# Reading an antibody interface with a nitrogen fixation protein

The target, a nitrogen fixation protein from Pseudomonadota: MKIGVTSQNLRTITGHASKARSFLMYEWTAEQAVQSVEPLELSMEMSIHAWDKRGDHPLLALDYLITGPCGKSFINQMKQYGVRVRTTDETDPLLAVQQLVAAVVPWAANPVRGA

The starting binder, an antibody Fv: VH: QVQLPESGPRLVKPSETLSLTCSVSGESISSLTNLWTWIRQHPGKGLEWIGNIAASGSTSYSPSLKTRLTISIDTSKNQFYLRLNSATAADTAVYYCARLSLTPETKGYPPEYTAVWGQGTTVTVSS VL: DIVMTQSPLSLPVTPGEPASISCRSSQSLVVNNEYIYLDWYLQKPGQSPQLLIYLVSNRASGVPDRFSGSGSGTYFTLKISRVEAEDVGVYYCMQYLDNLMTFGQGTKVEIK

In silico complex, binder last:
Amino acid sequence: MKIGVTSQNLRTITGHASKARSFLMYEWTAEQAVQSVEPLELSMEMSIHAWDKRGDHPLLALDYLITGPCGKSFINQMKQYGVRVRTTDETDPLLAVQQLVAAVVPWAANPVRGA
Amino acid sequence: QVQLPESGPRLVKPSETLSLTCSVSGESISSLTNLWTWIRQHPGKGLEWIGNIAASGSTSYSPSLKTRLTISIDTSKNQFYLRLNSATAADTAVYYCARLSLTPETKGYPPEYTAVWGQGTTVTVSS
Amino acid sequence: DIVMTQSPLSLPVTPGEPASISCRSSQSLVVNNEYIYLDWYLQKPGQSPQLLIYLVSNRASGVPDRFSGSGSGTYFTLKISRVEAEDVGVYYCMQYLDNLMTFGQGTKVEIK
């Protein structure tokens, strides 16, 4: 399960996902749980806003994209590509990823929901 | 292909600890999509959930048994265990272990849920 | 503590006829989770329970299409469109919200 987090500063979760170029990247597996992988940096013309919709796009490999506030049209656009957008008020990328995993993998090792 | 034989003493004296082992074959117990479960069935009665353990060691216990109950896992032996302290005649039942597995939805793959149950072992608590 | 209440507790059937079993939870199973955690199991005489339906409405592998599940909130139904002799046994609903599991009392299905 591949998870991206919009992060313009590579430290906190940021908004404006359609224009964003920097993403923290994570992978969840049944063997290793959440692992941080190489961040994604897009060229200016490859932000979703600027993308010409031709060929492949690095964000289309994601199962989930976690972001700060974003427009409904962006959410619907990404859903058409099979990428599920989740908005959050959380600022810590890893904590947001763990919360997502707890919501979509019922007995993952994060007790946040069981409290 | 996955098999879950239960084993342990079939007769337990009152006040002693009921101890069972579930041996897992055909699959690694360490997968995070798996939940390892104990269920029992009293004579002529329905199914009663006892508790769960995840590969992480995280446990959930039935509130009615929680004060007497310990479930543990040994990934190196591919086994998980039930201990129920201070046994009484009311603990007489068939005990099942089970593996529940839920894989999340990913691109091109809907969520998948499976369950495998052991054959059950009868434990009698009697003098 | 979510209590699961099944109805009926005993269901005599004639082969070829439909059957329906309901399960009611003491609180809604619809929460912030992606899924509704409600399954149906069948325990045939002398056997361990086997999964029939998972996540309300999905048939487990090898389960005939005469079995179907539906529901939401607090009310769930298992239907057998045409009962066969091999369908006898005790049917259980089970909820597992927040990794706390509760079975219904069971519904005994038998040929009358």
């Amino acid at each position: 399960m591949k998870i991206g987090v919009t992060s313009q500063n590579l430290r906190t979760i940021t908004g404006h996902a359609s224009k964003a170029r920097s993403f923290l990247m994570y992978e969840w597996t049944a063997e290793q749980a959440v692992q941080s992988v190489e961040p994604l940096e897009l060229s200016m013309e490859m932000s979703i806003h600027a993308w010409d919709k031709r060929g492949d796009h690095p964000l289309l490999a994601l199962d989930y994209l976690i972001t700060g506030p974003c427009g409904k049209s962006f959410i619907n656009q990404m859903k058409q590509y099979g990428v599920r957008v989740r908005t959050t008020d959380e600022t810590d990328p890893l904590l947001a990823v763990q919360q997502l995993v707890a919501a979509v993998v019922p007995w993952a090792a994060n007790p946040v929901r069981g409290a | 292909q996955v098999q879950l034989p239960e084993s342990g003493p079939r007769l337990v004296k009152p006040s002693e600890t009921l101890s069972l082992t579930c041996s897992v074959s055909g699959e690694s117990i360490s997968s995070l999509t798996n939940l390892w479960t104990w269920i029992r069935q009293h004579p002529g009665k329905g199914l009663e959930w006892i508790g769960n353990i995840a590969a992480s060691g995280s446990t959930s216990y039935s509130p009615s048994l929680k004060t007497r109950l310990t479930i543990s896992i040994d990934t190196s032996k591919n086994q998980f265990y039930l201990r129920l302290n201070s046994a009484t005649a009311a603990d007489t039942a068939v005990y099942y272990c089970a593996r529940l597995s839920l894989t999340p939805e990913t691109k091109g793959y809907p969520p998948e849920y499976t369950a495998v149950w052991g054959q059950g072992t009868t434990v009698t608590v009697s003098s | 503590d979510i209590v699961m209440t099944q109805s009926p507790l005993s269901l005599p059937v004639t082969p070829g006829e439909p059957a329906s079993i309901s399960c009611r939870s003491s609180q809604s199973l619809v929460v912030n989770n992606e899924y509704i955690y409600l399954d149906w199991y069948l325990q045939k005489p002398g056997q361990s329970p086997q999964l029939l339906i998972y996540l309300v409405s999905n048939r487990a592998s090898g389960v005939p299409d005469r079995f179907s599940g539906s529901g939401s909130g607090t009310y769930f139904t298992l239907k057998i469109s045409r009962v066969e002799a091999e369908d006898v046994g005790v049917y259980y609903c089970m909820q597992y919200l927040d990794n706390l599991m509760t079975f219904g009392q069971g519904t005994k299905v038998e040929i009358k």

Binder residues are marked HC (heavy chain) or LC (light chain), and unmarked residues belong to the target. Numbering runs sequentially along each chain, without an antibody numbering scheme. All structures and effects described here came from computation, and none from experiment.

The site combined a helical segment around P106 and W107 with nearby strands and loops. At the start, HC L35, HC L100, HC L102, HC Y113 and LC Y96 gathered around W107, while CDR-H1 lay against W28 and A30. In CDR-H3, HC K107 hydrogen-bonded to the backbone of L60, L62 and Y81. Salt bridges joined HC E105 to R84 and LC E34 to R86.

## Round 1: HC T33D and HC L100D

With HC T33D and HC L100D, interaction with the target was predicted to be strongly disfavoured. HC T33 had touched W28 and made a backbone hydrogen bond to W107, and HC L100 had rested against W107. The variant could not be placed reliably on the target. Burying carboxylates beside tryptophans is probably costly, though neither swap was tested alone.

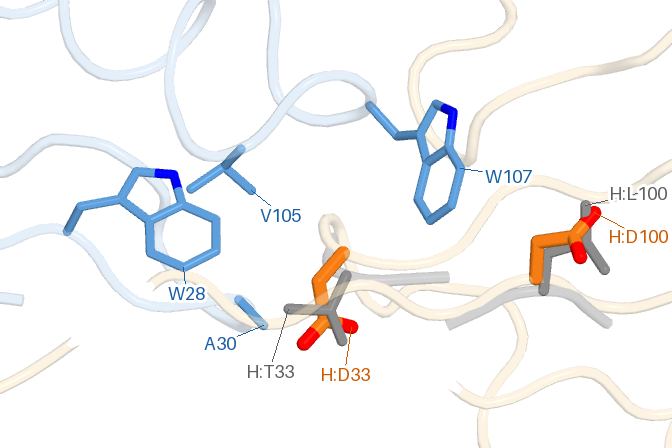
HC T33D and HC L100D near W28, A30 and W107, with old side chains gray, new ones orange and target residues blue. Here and below, any dashes link polar atoms that lie close in one sampled model; the description keeps to bonds found in a majority of the models.

## Round 2: HC E105P

In the HC E105P variant, the binder's predicted hold was about unchanged. Proline traded the R84 salt bridge for simple contact with R84 and V104, and HC T106 lost touch with M1 and D63. The charge pair therefore seemed dispensable. The starting design was retained.

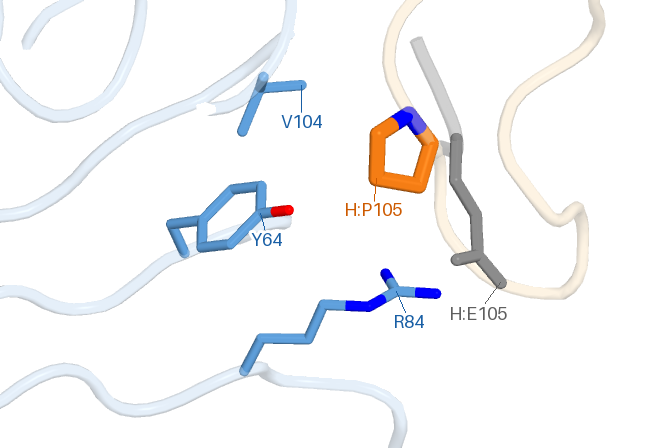
HC E105P with Y64, R84 and V104.

## Round 3: HC T33I and HC E105A

The binder with HC T33I and HC E105A was expected to bind more avidly than the starting design, and became the best design so far. In CDR-H1, isoleucine kept the W28 contact and the backbone bond to W107, and also reached A30. Alanine gave up the salt bridge and only grazed M1, Y64 and R84. The added nonpolar contact may have helped, but the credit belongs to the pair.

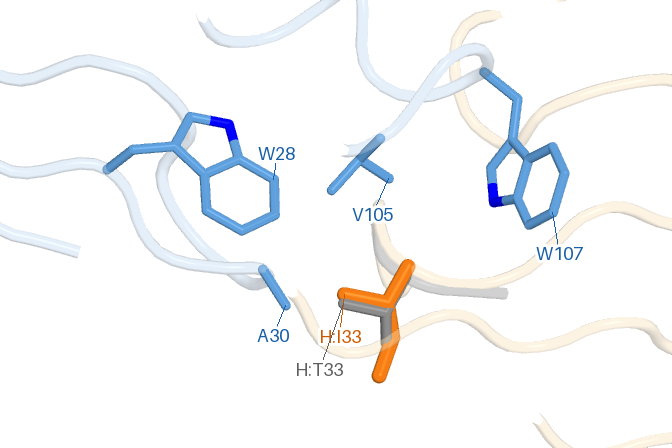
HC T33I with W28, A30, V105 and W107.

## Round 4: HC L35V

After HC L35V, the modelled interface was about as stable as before. Valine met W107 just as leucine had, suggesting that a smaller hydrocarbon could serve at this CDR-H1 position. HC T106 and HC K107 gained contacts without evident benefit, and the swap was not kept.

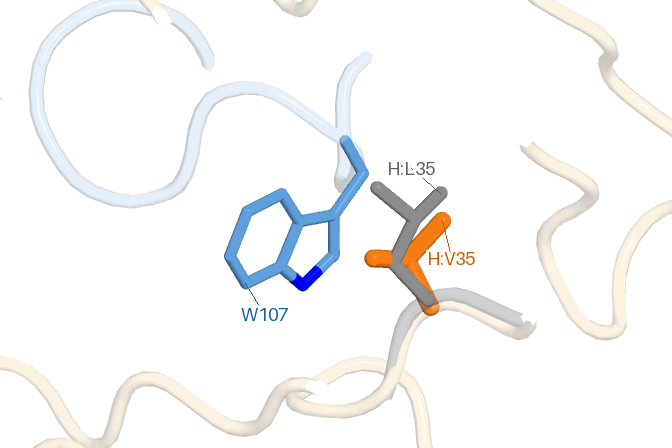
HC L35V beside W107.

## Round 5: HC G108N

Under HC G108N, the predicted interaction was favoured, and the swap joined the best design so far. Neither glycine nor asparagine made steady contact with the target. Their CDR-H3 neighbours, however, gained backbone hydrogen bonds, HC A105 to Y64 and HC T106 to R84, while HC K107 settled against G82. Replacing a flexible glycine may have steadied the loop in a useful shape.

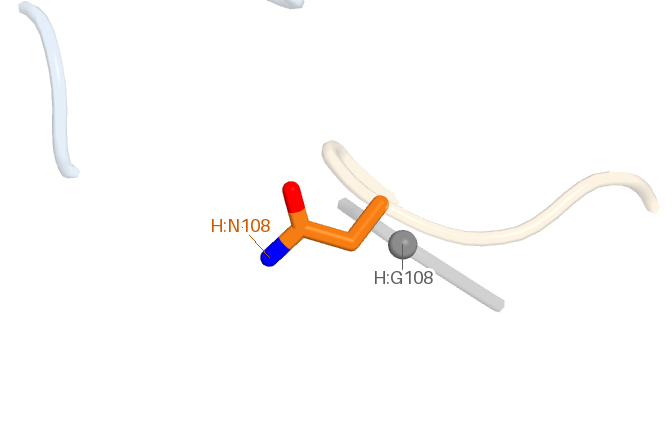
HC G108N, with no target residue close enough to be drawn.

## Round 6: HC A105N

HC A105N left the binder's computed hold much weaker. Asparagine preserved the backbone bond to Y64 and added a hydrogen bond to R84. Elsewhere, HC S56 lost its contact with P111, LC N32 with A103, and LC E34 with R86. The binder may have shifted, but the local contacts did not explain so large a drop.

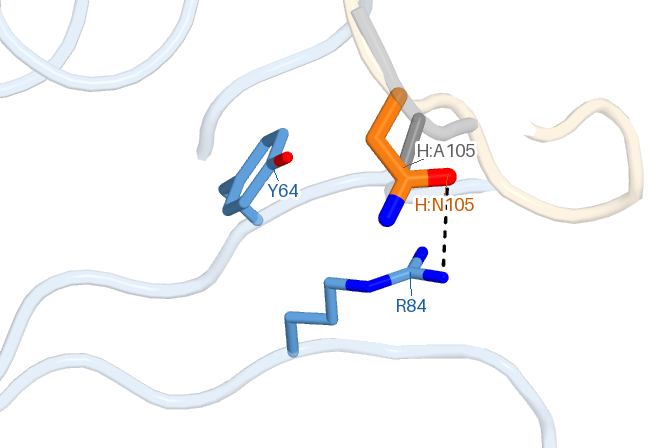
HC A105N with Y64 and R84.

## Round 7: LC Y96M

With LC Y96M, the binder was expected to bind less avidly than the best design so far. The CDR-L3 tyrosine had touched both P106 and W107. Methionine reached only W107, and HC L100 lost its own contact with that tryptophan. A broad, rigid ring probably fills this space better than a flexible chain.

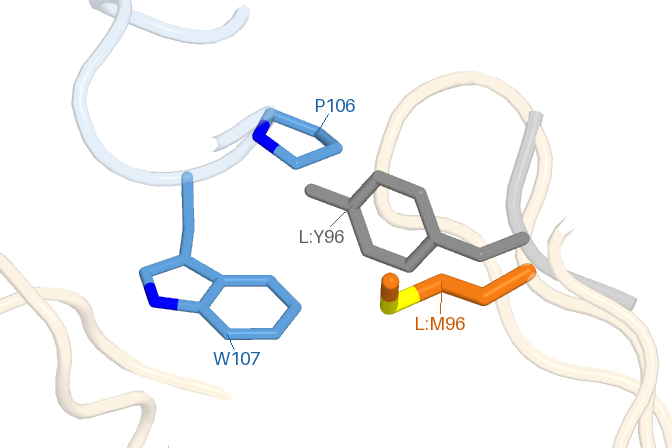
LC Y96M with P106 and W107.

## Round 8: LC N32S and LC Y37A

After LC N32S and LC Y37A, the interface was predicted to be far less stable. In CDR-L1, LC N32 had touched A103, while LC Y37 had lain against P106 and hydrogen-bonded to the A103 backbone. Neither smaller replacement kept a steady contact, and LC E34 also slipped from A103. Together the swaps apparently loosened this loop's grip.

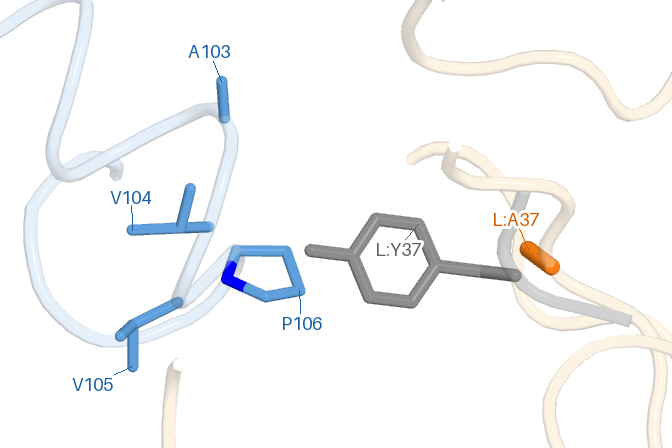
LC Y37A with A103, V104, V105 and P106.

## Round 9: LC N32R

Under LC N32R, the modelled interaction was disfavoured. Arginine lost the asparagine's contact with A103 and found no steady partner. Since the shorter serine had also failed to keep that contact, the position may depend on fit more than on reach.

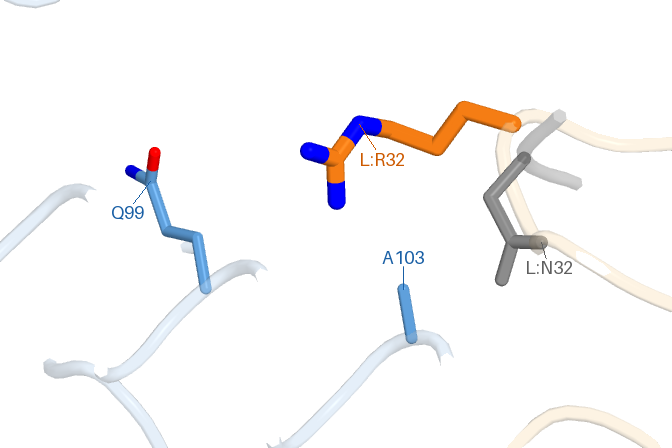
LC N32R near Q99 and A103.

## Round 10: HC L102D

In the HC L102D variant, the predicted hold was much weaker. Leucine had leaned on W107, whereas aspartate touched P106 instead. Along CDR-H3, HC P104 lost V104 and HC A105 lost its bond to Y64. A carboxylate sheds water reluctantly, and this nonpolar patch probably offered little in return.

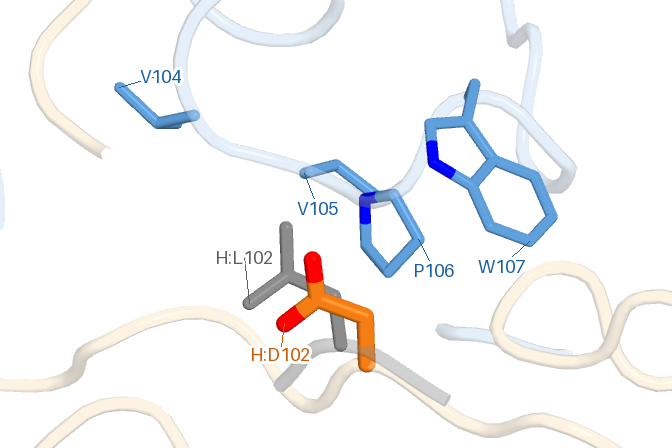
HC L102D with V104, V105, P106 and W107.

## Round 11: HC I33L and HC N34L

The binder with HC I33L and HC N34L was expected to bind far less avidly than the best design so far. HC L33 kept the isoleucine's contacts with W28, A30 and W107, and HC position 34 only brushed W107 before and after. The light chain lost some contact with A103 and R86. Altered CDR-H1 shape is a possible cause, but the contacts gave no clear explanation.

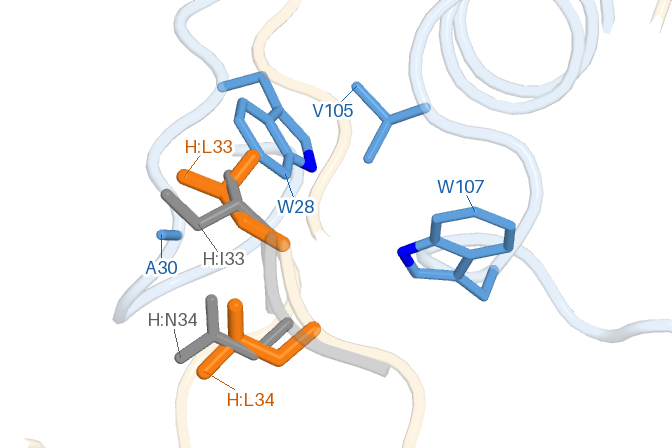
HC I33L and HC N34L near W28, A30 and W107.

## Round 12: HC A54G and HC Y113R

After HC A54G and HC Y113R, the computed interface was less stable. Glycine removed a faint CDR-H2 contact with W107, and arginine only skimmed the tryptophan that tyrosine had pressed against. HC L100 also lost W107. Thinner cover around this ring may have outweighed a new salt bridge from LC E34 to R84, though the two swaps could not be separated.

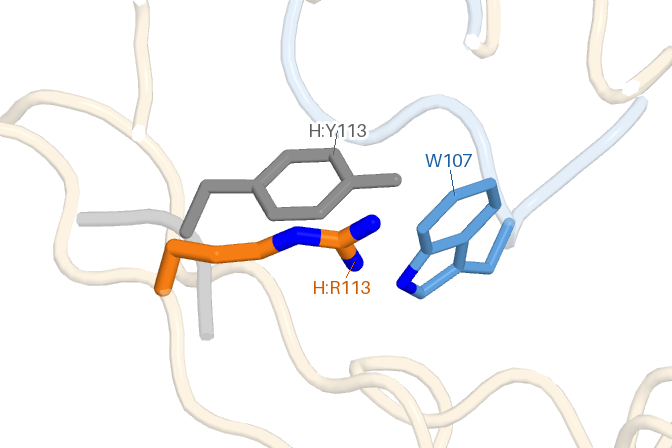
HC Y113R beside W107.

## Round 13: LC Y37R

Under LC Y37R, interaction was predicted to be heavily disfavoured. Arginine still touched P106, but its hydrogen bond went to the backbone of A102 instead of A103. LC N32 lost A103, and HC I33 lost A30. Tyrosine probably suits this spot because its ring covers the proline while holding a hydroxyl in position, which neither alanine nor arginine can do.

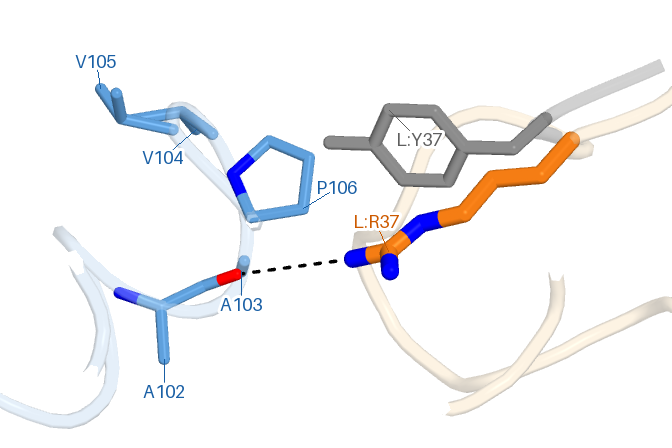
LC Y37R with A102, A103 and P106.

## Round 14: HC S56K and HC Y109R

With HC S56K and HC Y109R, the binder's modelled hold was weaker. In CDR-H2, lysine exchanged the serine's contact with P111 for a hydrogen bond to N110. HC position 109 remained only marginally in contact with R84. Repulsion between the two arginines or the lost proline contact could have been responsible.

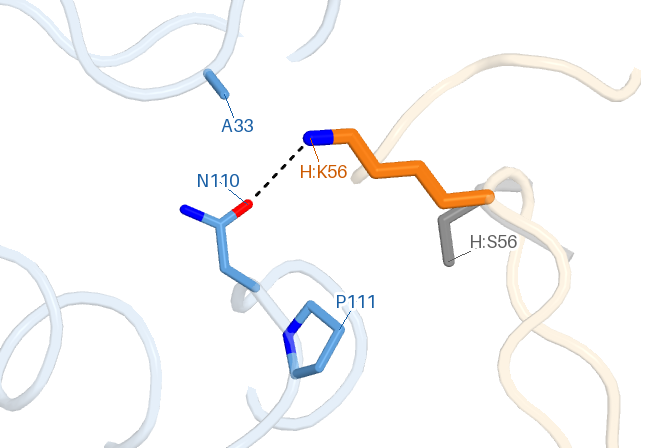
HC S56K with A33, N110 and P111.

## Round 15: HC L35R

The HC L35R binder was expected to bind much less avidly than the best design so far. Arginine kept the leucine's contact with W107 and added a hydrogen bond to its backbone, but HC L32 lost W28 and HC P104 lost V104. Given that valine was tolerated, a long, charged side chain probably disturbed a space suited to compact hydrocarbons.

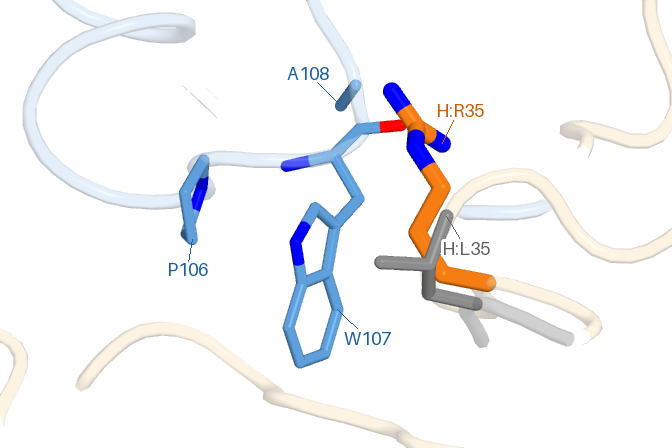
HC L35R with P106, W107 and A108.

## The resulting design

The best design overall came from round 5 and carried HC T33I, HC E105A and HC G108N. It was predicted to bind far better than the start, with moderate confidence in the modelled interface.

Its sequence: VH: QVQLPESGPRLVKPSETLSLTCSVSGESISSLINLWTWIRQHPGKGLEWIGNIAASGSTSYSPSLKTRLTISIDTSKNQFYLRLNSATAADTAVYYCARLSLTPATKNYPPEYTAVWGQGTTVTVSS VL: DIVMTQSPLSLPVTPGEPASISCRSSQSLVVNNEYIYLDWYLQKPGQSPQLLIYLVSNRASGVPDRFSGSGSGTYFTLKISRVEAEDVGVYYCMQYLDNLMTFGQGTKVEIK

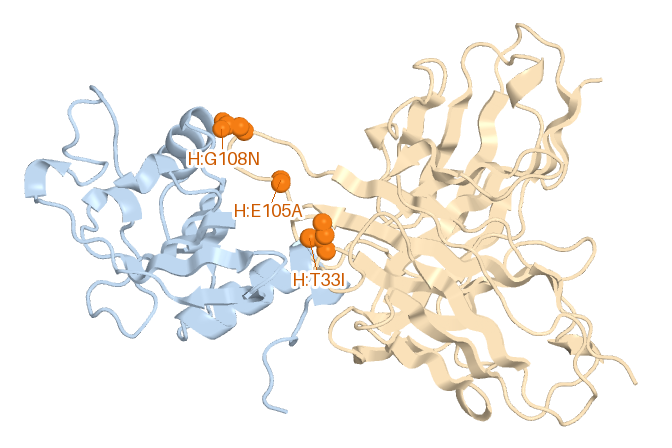
The final complex, with the target pale blue, the binder pale orange and side chains that differ from the start as orange spheres.

## What this target wants

The predictions favoured an uncharged, largely nonpolar enclosure for P106 and W107: leucine or valine at HC 35, leucines at HC 100 and HC 102, and tyrosines at HC 113, LC 37 and LC 96. Isoleucine at HC 33 covered W28 and A30, and LC N32 met A103.

Along CDR-H3, they favoured hydrogen bonds involving the backbone, made by HC A105, HC T106 and HC K107 and apparently supported by asparagine at HC 108. The salt bridge from HC 105 to R84 was not needed.

They argued against placing charge around W107 and against replacing the tyrosines that flank it and P106. An extra hydrogen bond was no guarantee of improvement, since several variants gained one and still had weaker predicted binding.